Designing a minibinder against an McjB domain protein

The target is a Cellulosimicrobium protein containing a C-terminal domain of the kind found in the microcin J25-processing protein McjB.

Target sequence: MSVRSAVGAFWRGARRLPPRQWPGVLRTVALVACVETGLRTARLPRVARWLGVPLAEAGPCAGSGTPGATGSEPMPLELAPRERAGVRDARRVLSVPGVDGTCLRQALVVGHVLRRRGPRLVLGVAKRDGTVSAHAWVEVQGWVVDDFHLHAGRPAGFERLPATPA

Its binding site spans strands, helices and loops, and is met by a 69-residue binder with three helices and a tail.

Starting binder: SEKEEFKKAFKEFVKAFKKAAKDEDADGRDILEIFYDFMKKVKDKGSPDDFADLFLKIFRELGVPFYNR

Computed backbone of the complex, before any changes:
Amino acid sequence: MSVRSAVGAFWRGARRLPPRQWPGVLRTVALVACVETGLRTARLPRVARWLGVPLAEAGPCAGSGTPGATGSEPMPLELAPRERAGVRDARRVLSVPGVDGTCLRQALVVGHVLRRRGPRLVLGVAKRDGTVSAHAWVEVQGWVVDDFHLHAGRPAGFERLPATPA
Amino acid sequence: SEKEEFKKAFKEFVKAFKKAAKDEDADGRDILEIFYDFMKKVKDKGSPDDFADLFLKIFRELGVPFYNR
């Protein structure tokens, strides 16, 4: 996908939106550009901290907020209208053809939208059907945010990688 | 030299990772253990305070895809 093709697709989608929604979408475009630039020019832990989505701590203390931990049910989490709009806009922008919408970028962008909730960035690894894969998601207030949605437990089959030495 | 020691440790890690990836009896916990072993070997050789950035480099080098729905 060329840059010209991606811009064209973006403009066609943008023209279908009410003008009131354009500032949020444009802010999200800027955020995605910042995330991409940051990932290419700085280390992940620094980018994550700047966005307000620090890497999850390894160890027993970090487990108090870990989704799917033994015996814990997450409290219902209701997003504010502003947060719902931000997640919607993130999905719109990261789904544009030619935009890199991988799970790491989704986690950073959505985590930033939810930054007032104290989110943590998590990396994981799984092996399924002989194939090893990596994944990135956000943990917030007992929930997992993955694929632009809230989930009660971590992505199935993924083991959390340590982000920092214990 | 420390560069040569790191390169040797990394080569050993890559070999172990590829073996475990192909091993039908190995699972994600076995993969995690290989990462921990590597982290221990390189911890005192100027490795980062956290390993997230190193993991991204490792995933790219080994061709490990990020999960995509």

The site offers nonpolar side chains, including Leu44, Val125, Val132 and Leu161, a strand edge at Ala134, and charges at Arg43, Lys127, Asp147 and Glu159. All structures and outcomes here are computed, not measured. Changes are always to the binder, and each mutant is made from the running best and compared with it.

1. What happens on changing isoleucine 31 to valine, where the second helix rests on target Val125? Prediction: The mutant ranks lower. Val31 touches target Val132 instead, and binder Met39 and Phe55 lose target Pro162. The extra carbon of isoleucine may help seat the helix.

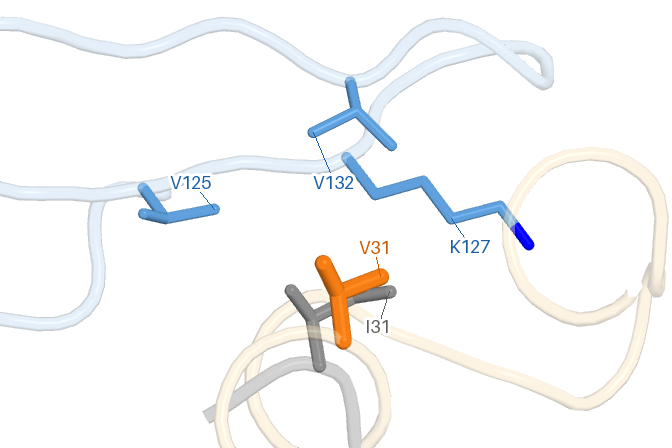
Isoleucine 31 to valine, with the old side chain gray, the new one orange, and target Val125, Lys127 and Val132 blue. These views use one predicted model apiece and draw its polar contacts as dashes; the text goes by what most predictions agree on, which may be fewer bonds.

2. What about phenylalanine 17 to tryptophan, proline 65 to threonine and phenylalanine 66 to valine? Phe17 touches target Val132, Pro65 makes a backbone hydrogen bond with target Ala134, and Phe66 lies against target Cys103, Ala134 and His135. Prediction: This ranks far lower, with no reliable bound position. Losing the tail's Phe66 ring is a plausible cause, but no change is isolated.

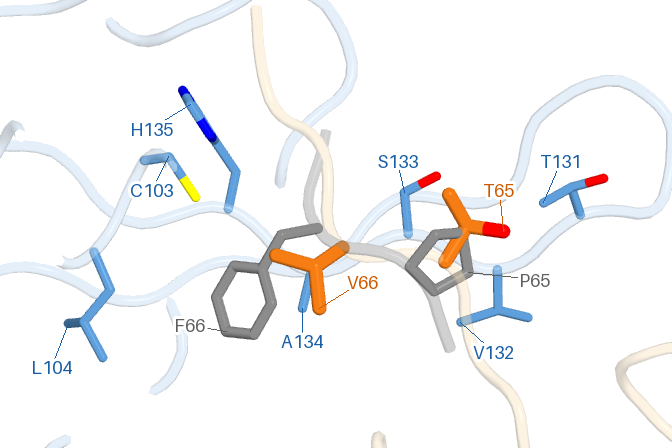
Phenylalanine 66 to valine and proline 65 to threonine, near target Cys103, Ala134 and His135.

3. How does leucine 32 to aspartate fare, given that the leucine lies against target Glu159 and Leu161? Prediction: It ranks far lower, and the binder cannot be placed with confidence. Aspartate probably sacrifices nonpolar contact while bringing a negative charge close to Glu159.

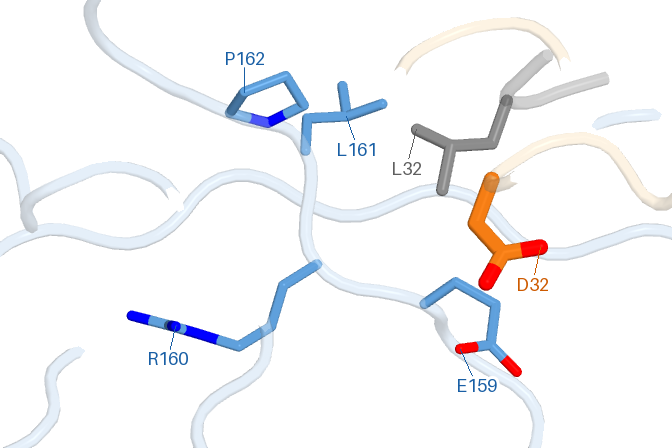
Leucine 32 to aspartate, beside target Glu159 and Leu161.

4. What follows from aspartate 27 to serine, isoleucine 58 to leucine and tyrosine 67 to phenylalanine? Asp27 grazes target Lys127, Ile58 has no steady target contact, and Tyr67 pairs its backbone with target Ala134 while touching His135 and Phe158. Prediction: The mutant ranks far lower and has no dependable pose. The tyrosine hydroxyl or the shape of residue 58 may matter.

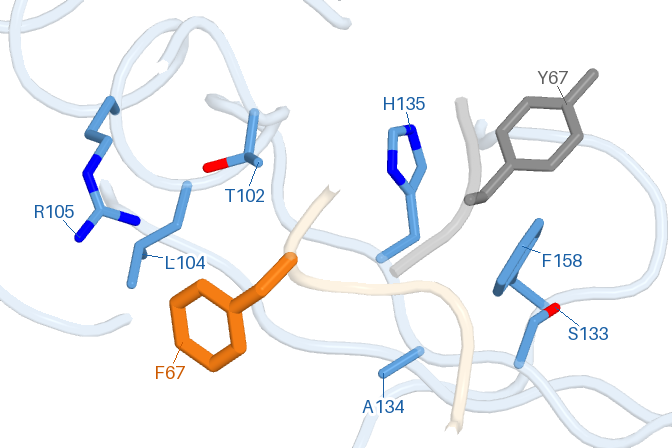
Tyrosine 67 to phenylalanine, with the mutant laid onto the earlier design's pose near target Ala134, His135 and Phe158.

5. What do alanine 26 to isoleucine, leucine 32 to isoleucine and proline 48 to arginine do? The Ala26 backbone bonds to target Lys127, Leu32 meets target Glu159 and Leu161, and Pro48 has no regular partner. Prediction: Together they rank lower. The backbone bond survives and Ile32 adds target Val125 and Pro162, so the contacts do not explain the drop.

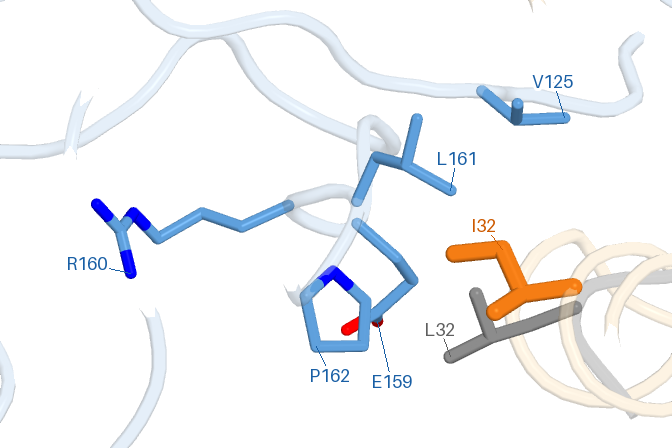
Leucine 32 to isoleucine, among target Val125, Glu159, Leu161 and Pro162.

6. And leucine 32 to lysine, at that same spot against target Glu159 and Leu161? Prediction: It ranks higher and becomes the running best. Lys32 keeps Glu159 but releases Leu161, while binder Ile31 gains target Val132 and binder Phe59 gains target Val125. The contrast with aspartate suggests that positive charge suits this spot, although no salt bridge appears.

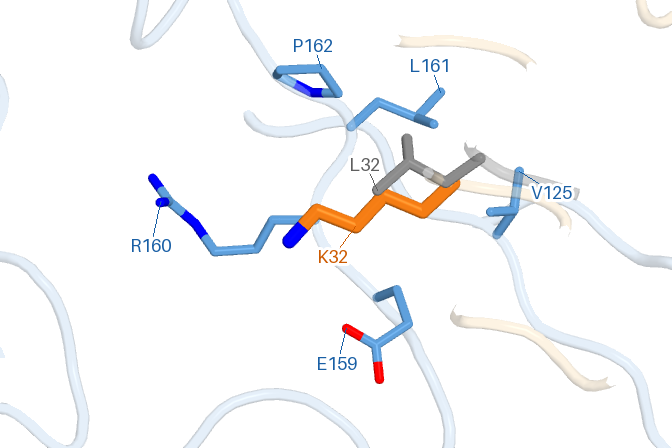
Leucine 32 to lysine, beside target Val125, Glu159 and Leu161.

7. What comes of phenylalanine 35 to tyrosine and leucine 56 to threonine, which replace residues touching target Leu161 and Leu44 respectively? Prediction: The pair ranks far lower. Tyr35 adds a hydrogen bond to the backbone of target Pro162, but Thr56 loses steady contact. Lost nonpolar packing, or the cost of burying a hydroxyl, may outweigh the new bond.

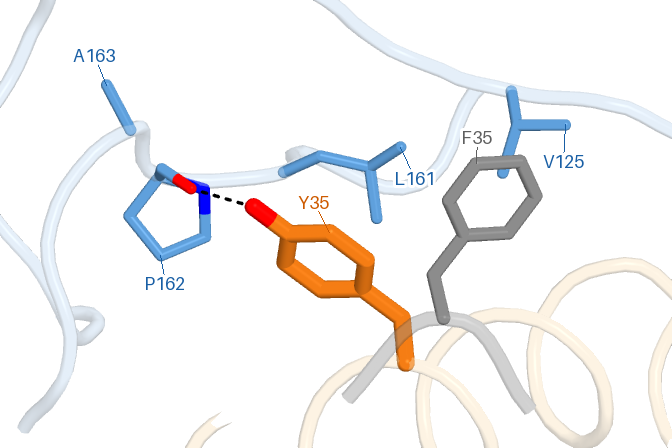
Phenylalanine 35 to tyrosine, near target Leu161 and Pro162.

8. How about phenylalanine 51 to tryptophan, where the ring now only brushes target Ala163? Prediction: The rank is about the same, and the change is not kept. Trp51 settles against target Ala163 and Pro165. A salt bridge forms between binder Asp50 and target Arg43 as another breaks between binder Arg69 and target Asp147, perhaps an even trade.

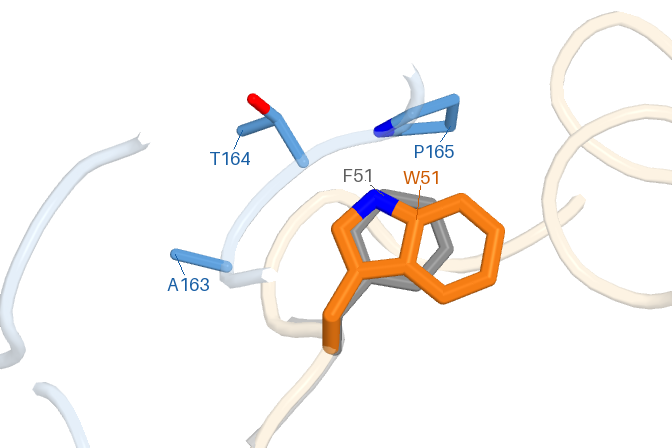
Phenylalanine 51 to tryptophan, by target Ala163, Thr164 and Pro165.

9. What results from aspartate 23 to glutamate, aspartate 53 to lysine and phenylalanine 59 to valine? The Asp23 backbone bonds to target Lys127, Asp53 forms a salt bridge with target Arg43 and bonds to the Leu44 backbone, and Phe59 covers target Val125, Ala134 and Leu161. Prediction: This mutant ranks far lower. Glu23 keeps its bond, but Lys53 loses both polar links and Val59 scarcely reaches Ala134. Either loss could be responsible.

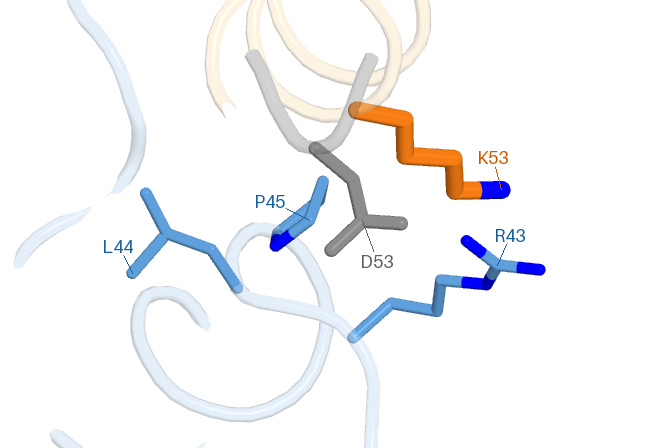
Aspartate 53 to lysine, beside target Arg43, Leu44 and Pro45.

10. What does leucine 56 to lysine do, where the third helix meets target Leu44? Prediction: It ranks far lower, leaving the binder's placement uncertain. A charge is probably costly to bury in this oily patch, which also fits the result with polar threonine.

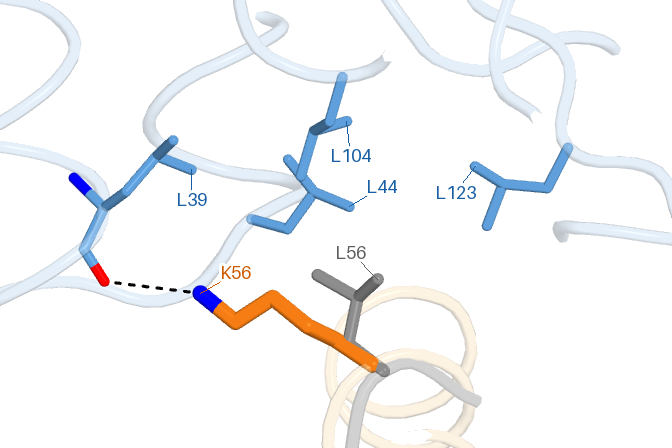
Leucine 56 to lysine, among target Leu39, Leu44, Leu104 and Leu123.

11. What of arginine 29 to glutamate, lysine 32 to asparagine and alanine 52 to glutamate? Arg29 and Lys32 both touch target Glu159, and Ala52 touches target Leu55. Prediction: The combination ranks far lower, and no trustworthy complex emerges. Removing both positive charges near Glu159 may hurt, as may putting an acid against Leu55.

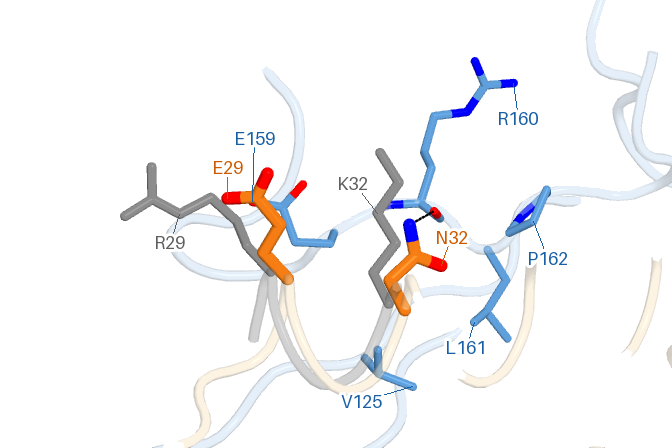
Lysine 32 to asparagine and arginine 29 to glutamate, near target Glu159 and Leu161.

12. How do lysine 40 to glutamine and valine 64 to isoleucine fare? Lys40 has no lasting contact, while Val64 rests on target Val132 and Ser133. Prediction: They rank higher, and both are carried forward. Ile64 extends to target Ala134, and Gln40 skims target Pro165 and Ala166. Fuller packing along the strand is a likely reason, though neither change is tested alone.

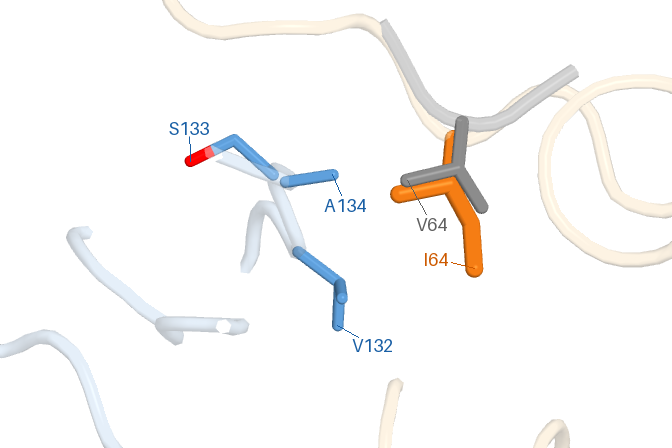
Valine 64 to isoleucine, along target Val132, Ser133 and Ala134.

13. What does arginine 29 to glutamate do alone, at its contact with target Glu159? Prediction: The rank hardly moves, and Arg29 stays. Glu29 sits near the like charge of Glu159, while binder Phe51 gains a backbone bond to target Ala163. This tolerance suggests that the drop in mutant 11 involves its other changes.

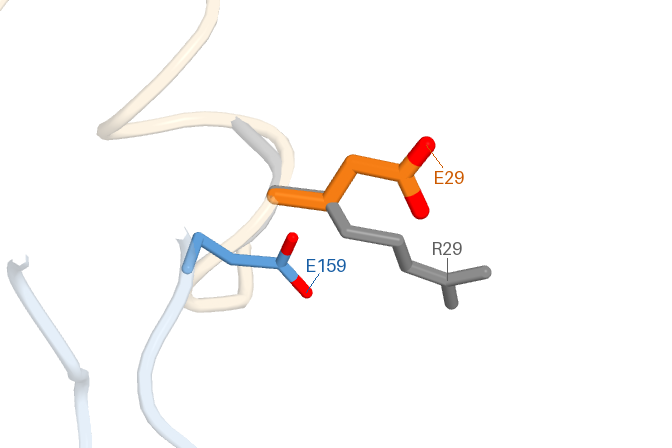
Arginine 29 to glutamate, beside target Glu159.

14. What about phenylalanine 51 to glutamine and tyrosine 67 to glutamate? Phe51 now touches target Pro165, and Tyr67 lies on target His135 and Phe158. Prediction: The mutant ranks far lower. Both new residues add hydrogen bonds to the target backbone, but Glu67 loses His135, and binder Asp23 and Ala26 release target Lys127. Polar bonds seem a poor substitute for aromatic packing here.

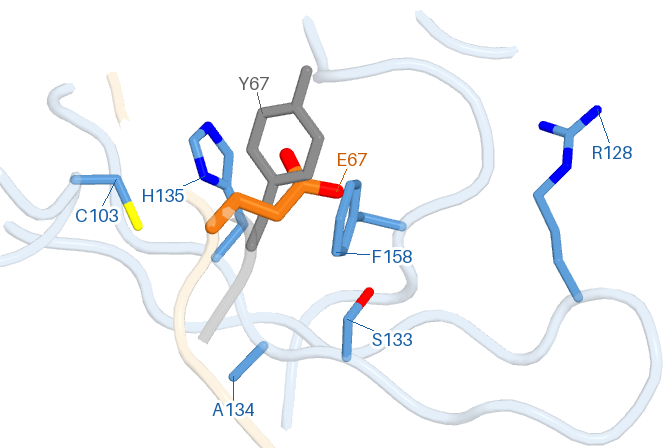
Tyrosine 67 to glutamate, near target Cys103, Ala134, His135 and Phe158.

15. What follows from lysine 32 to methionine, aspartate 53 to glycine and phenylalanine 55 to tyrosine? Lys32 touches target Pro60 and Glu159, Asp53 holds target Arg43 and Leu44, and Phe55 meets target Leu161. Prediction: It ranks about level, so the running best stands. Met32 keeps Glu159, Gly53 makes only faint contact, and Tyr55 gains target Leu123 and a bond to the Pro162 backbone. Gains may offset losses.

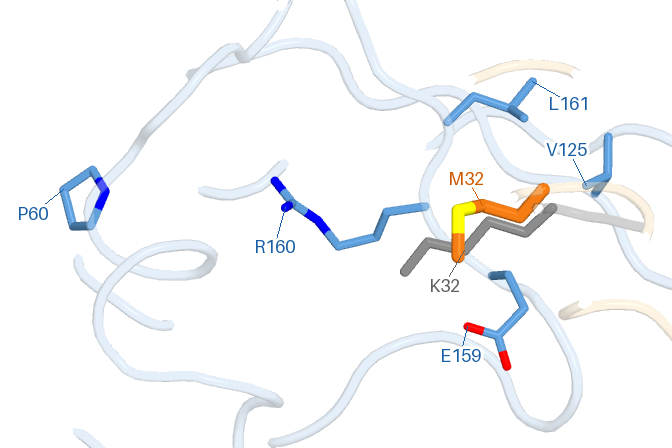
Lysine 32 to methionine, near target Pro60, Glu159 and Leu161.

16. How do lysine 22 to tryptophan and arginine 69 to glutamate compare? Lys22 grazes target Lys127, and Arg69 forms a salt bridge with target Asp147. Prediction: They rank lower. Trp22 still only grazes Lys127, while Glu69 shifts to target Thr102, making the lost bridge the likelier cause.

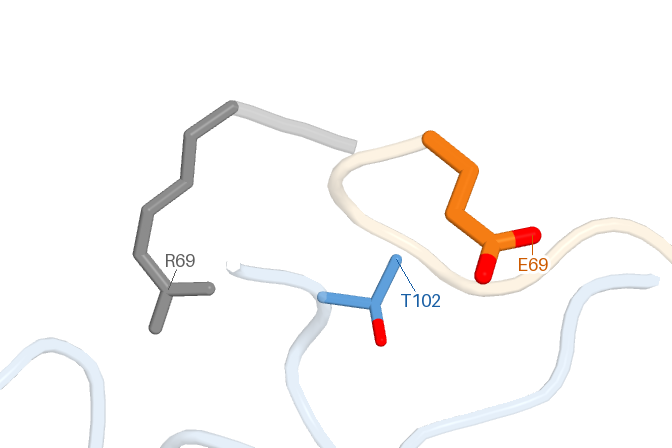
Arginine 69 to glutamate, with the old binder laid onto the new pose near target Thr102.

17. What happens with isoleucine 58 to lysine, at a third-helix position without steady target contact? Prediction: It ranks far lower. Lys58 finds no partner either, yet binder Phe55, Phe59 and Ile64 lose target Leu161, Val125 and Ala134 respectively. Ile58 probably supports the fold that positions them.

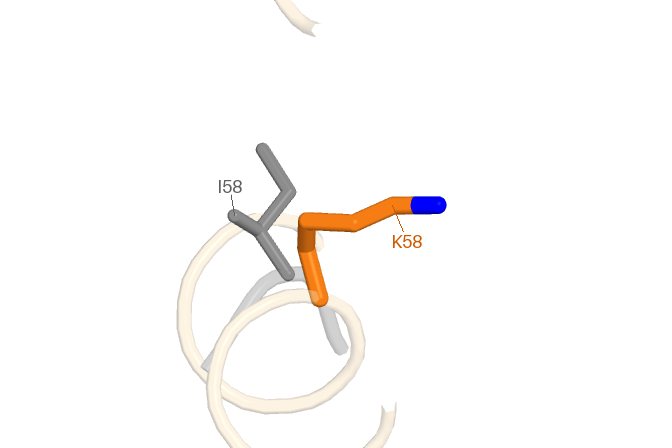
Isoleucine 58 to lysine, with no target residue close enough to draw.

18. What comes of aspartate 27 to serine, tyrosine 36 to valine and alanine 52 to proline? Asp27 brushes target Lys127, Tyr36 touches target Pro60, and Ala52 touches target Leu55. Prediction: The mutant ranks higher, and all three changes are kept. Ser27 still brushes Lys127, Val36 meets target Pro162, and Pro52 adds target Pro45 and Ala163. Proline often suits the start of a helix and may fill space here, but the credit cannot be divided.

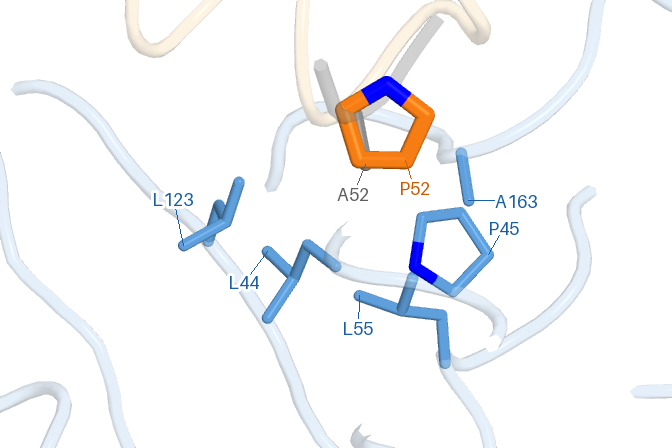
Alanine 52 to proline, among target Pro45, Leu55 and Ala163.

19. How about lysine 11 to aspartate, at a first-helix position without steady target contact? Prediction: The rank is essentially unchanged, and Lys11 stays. Asp11 also makes no lasting contact, so charge here seems unimportant.

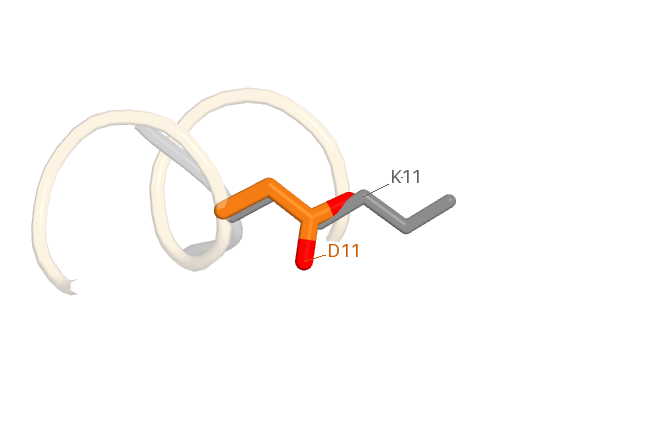
Lysine 11 to aspartate, with no target residue close enough to draw.

The overall best is mutant 18, carrying Ser27, Lys32, Val36, Gln40, Pro52 and Ile64. It ranks far higher than the start, and its interface is predicted with confidence.

Final binder: SEKEEFKKAFKEFVKAFKKAAKDEDASGRDIKEIFVDFMQKVKDKGSPDDFPDLFLKIFRELGIPFYNR

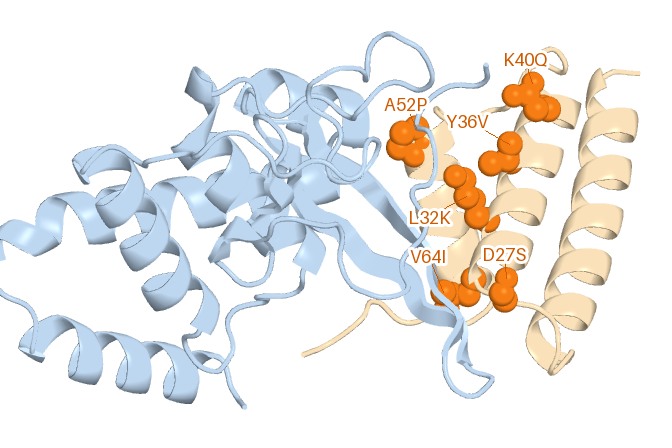
The final complex, with the target pale blue, the binder pale orange and side chains that differ from the start as orange spheres.

What does this target want from a binder? The predictions favor a nonpolar center: binder Phe35, Phe55 and Phe59 on target Leu161, binder Ile31 on target Val125 and Val132, and binder Leu56 on target Leu44, with Val36 and Pro52 nearby. They also favor a tail that pairs its backbone with target Ala134 and carries isoleucine at 64 and the aromatic Phe66 and Tyr67.

Around that center, the favored design sets Lys32 beside target Glu159, Arg69 against target Asp147, and Asp50 and Asp53 near target Arg43, while the backbone at and just after the end of the first helix holds target Lys127. The predictions argue against aspartate at 32, shortening Ile31, and putting charge at 56 or the supporting position 58. Less certainly, since those changes come in groups, they disfavor giving up the rings at 51, 59, 66 and 67.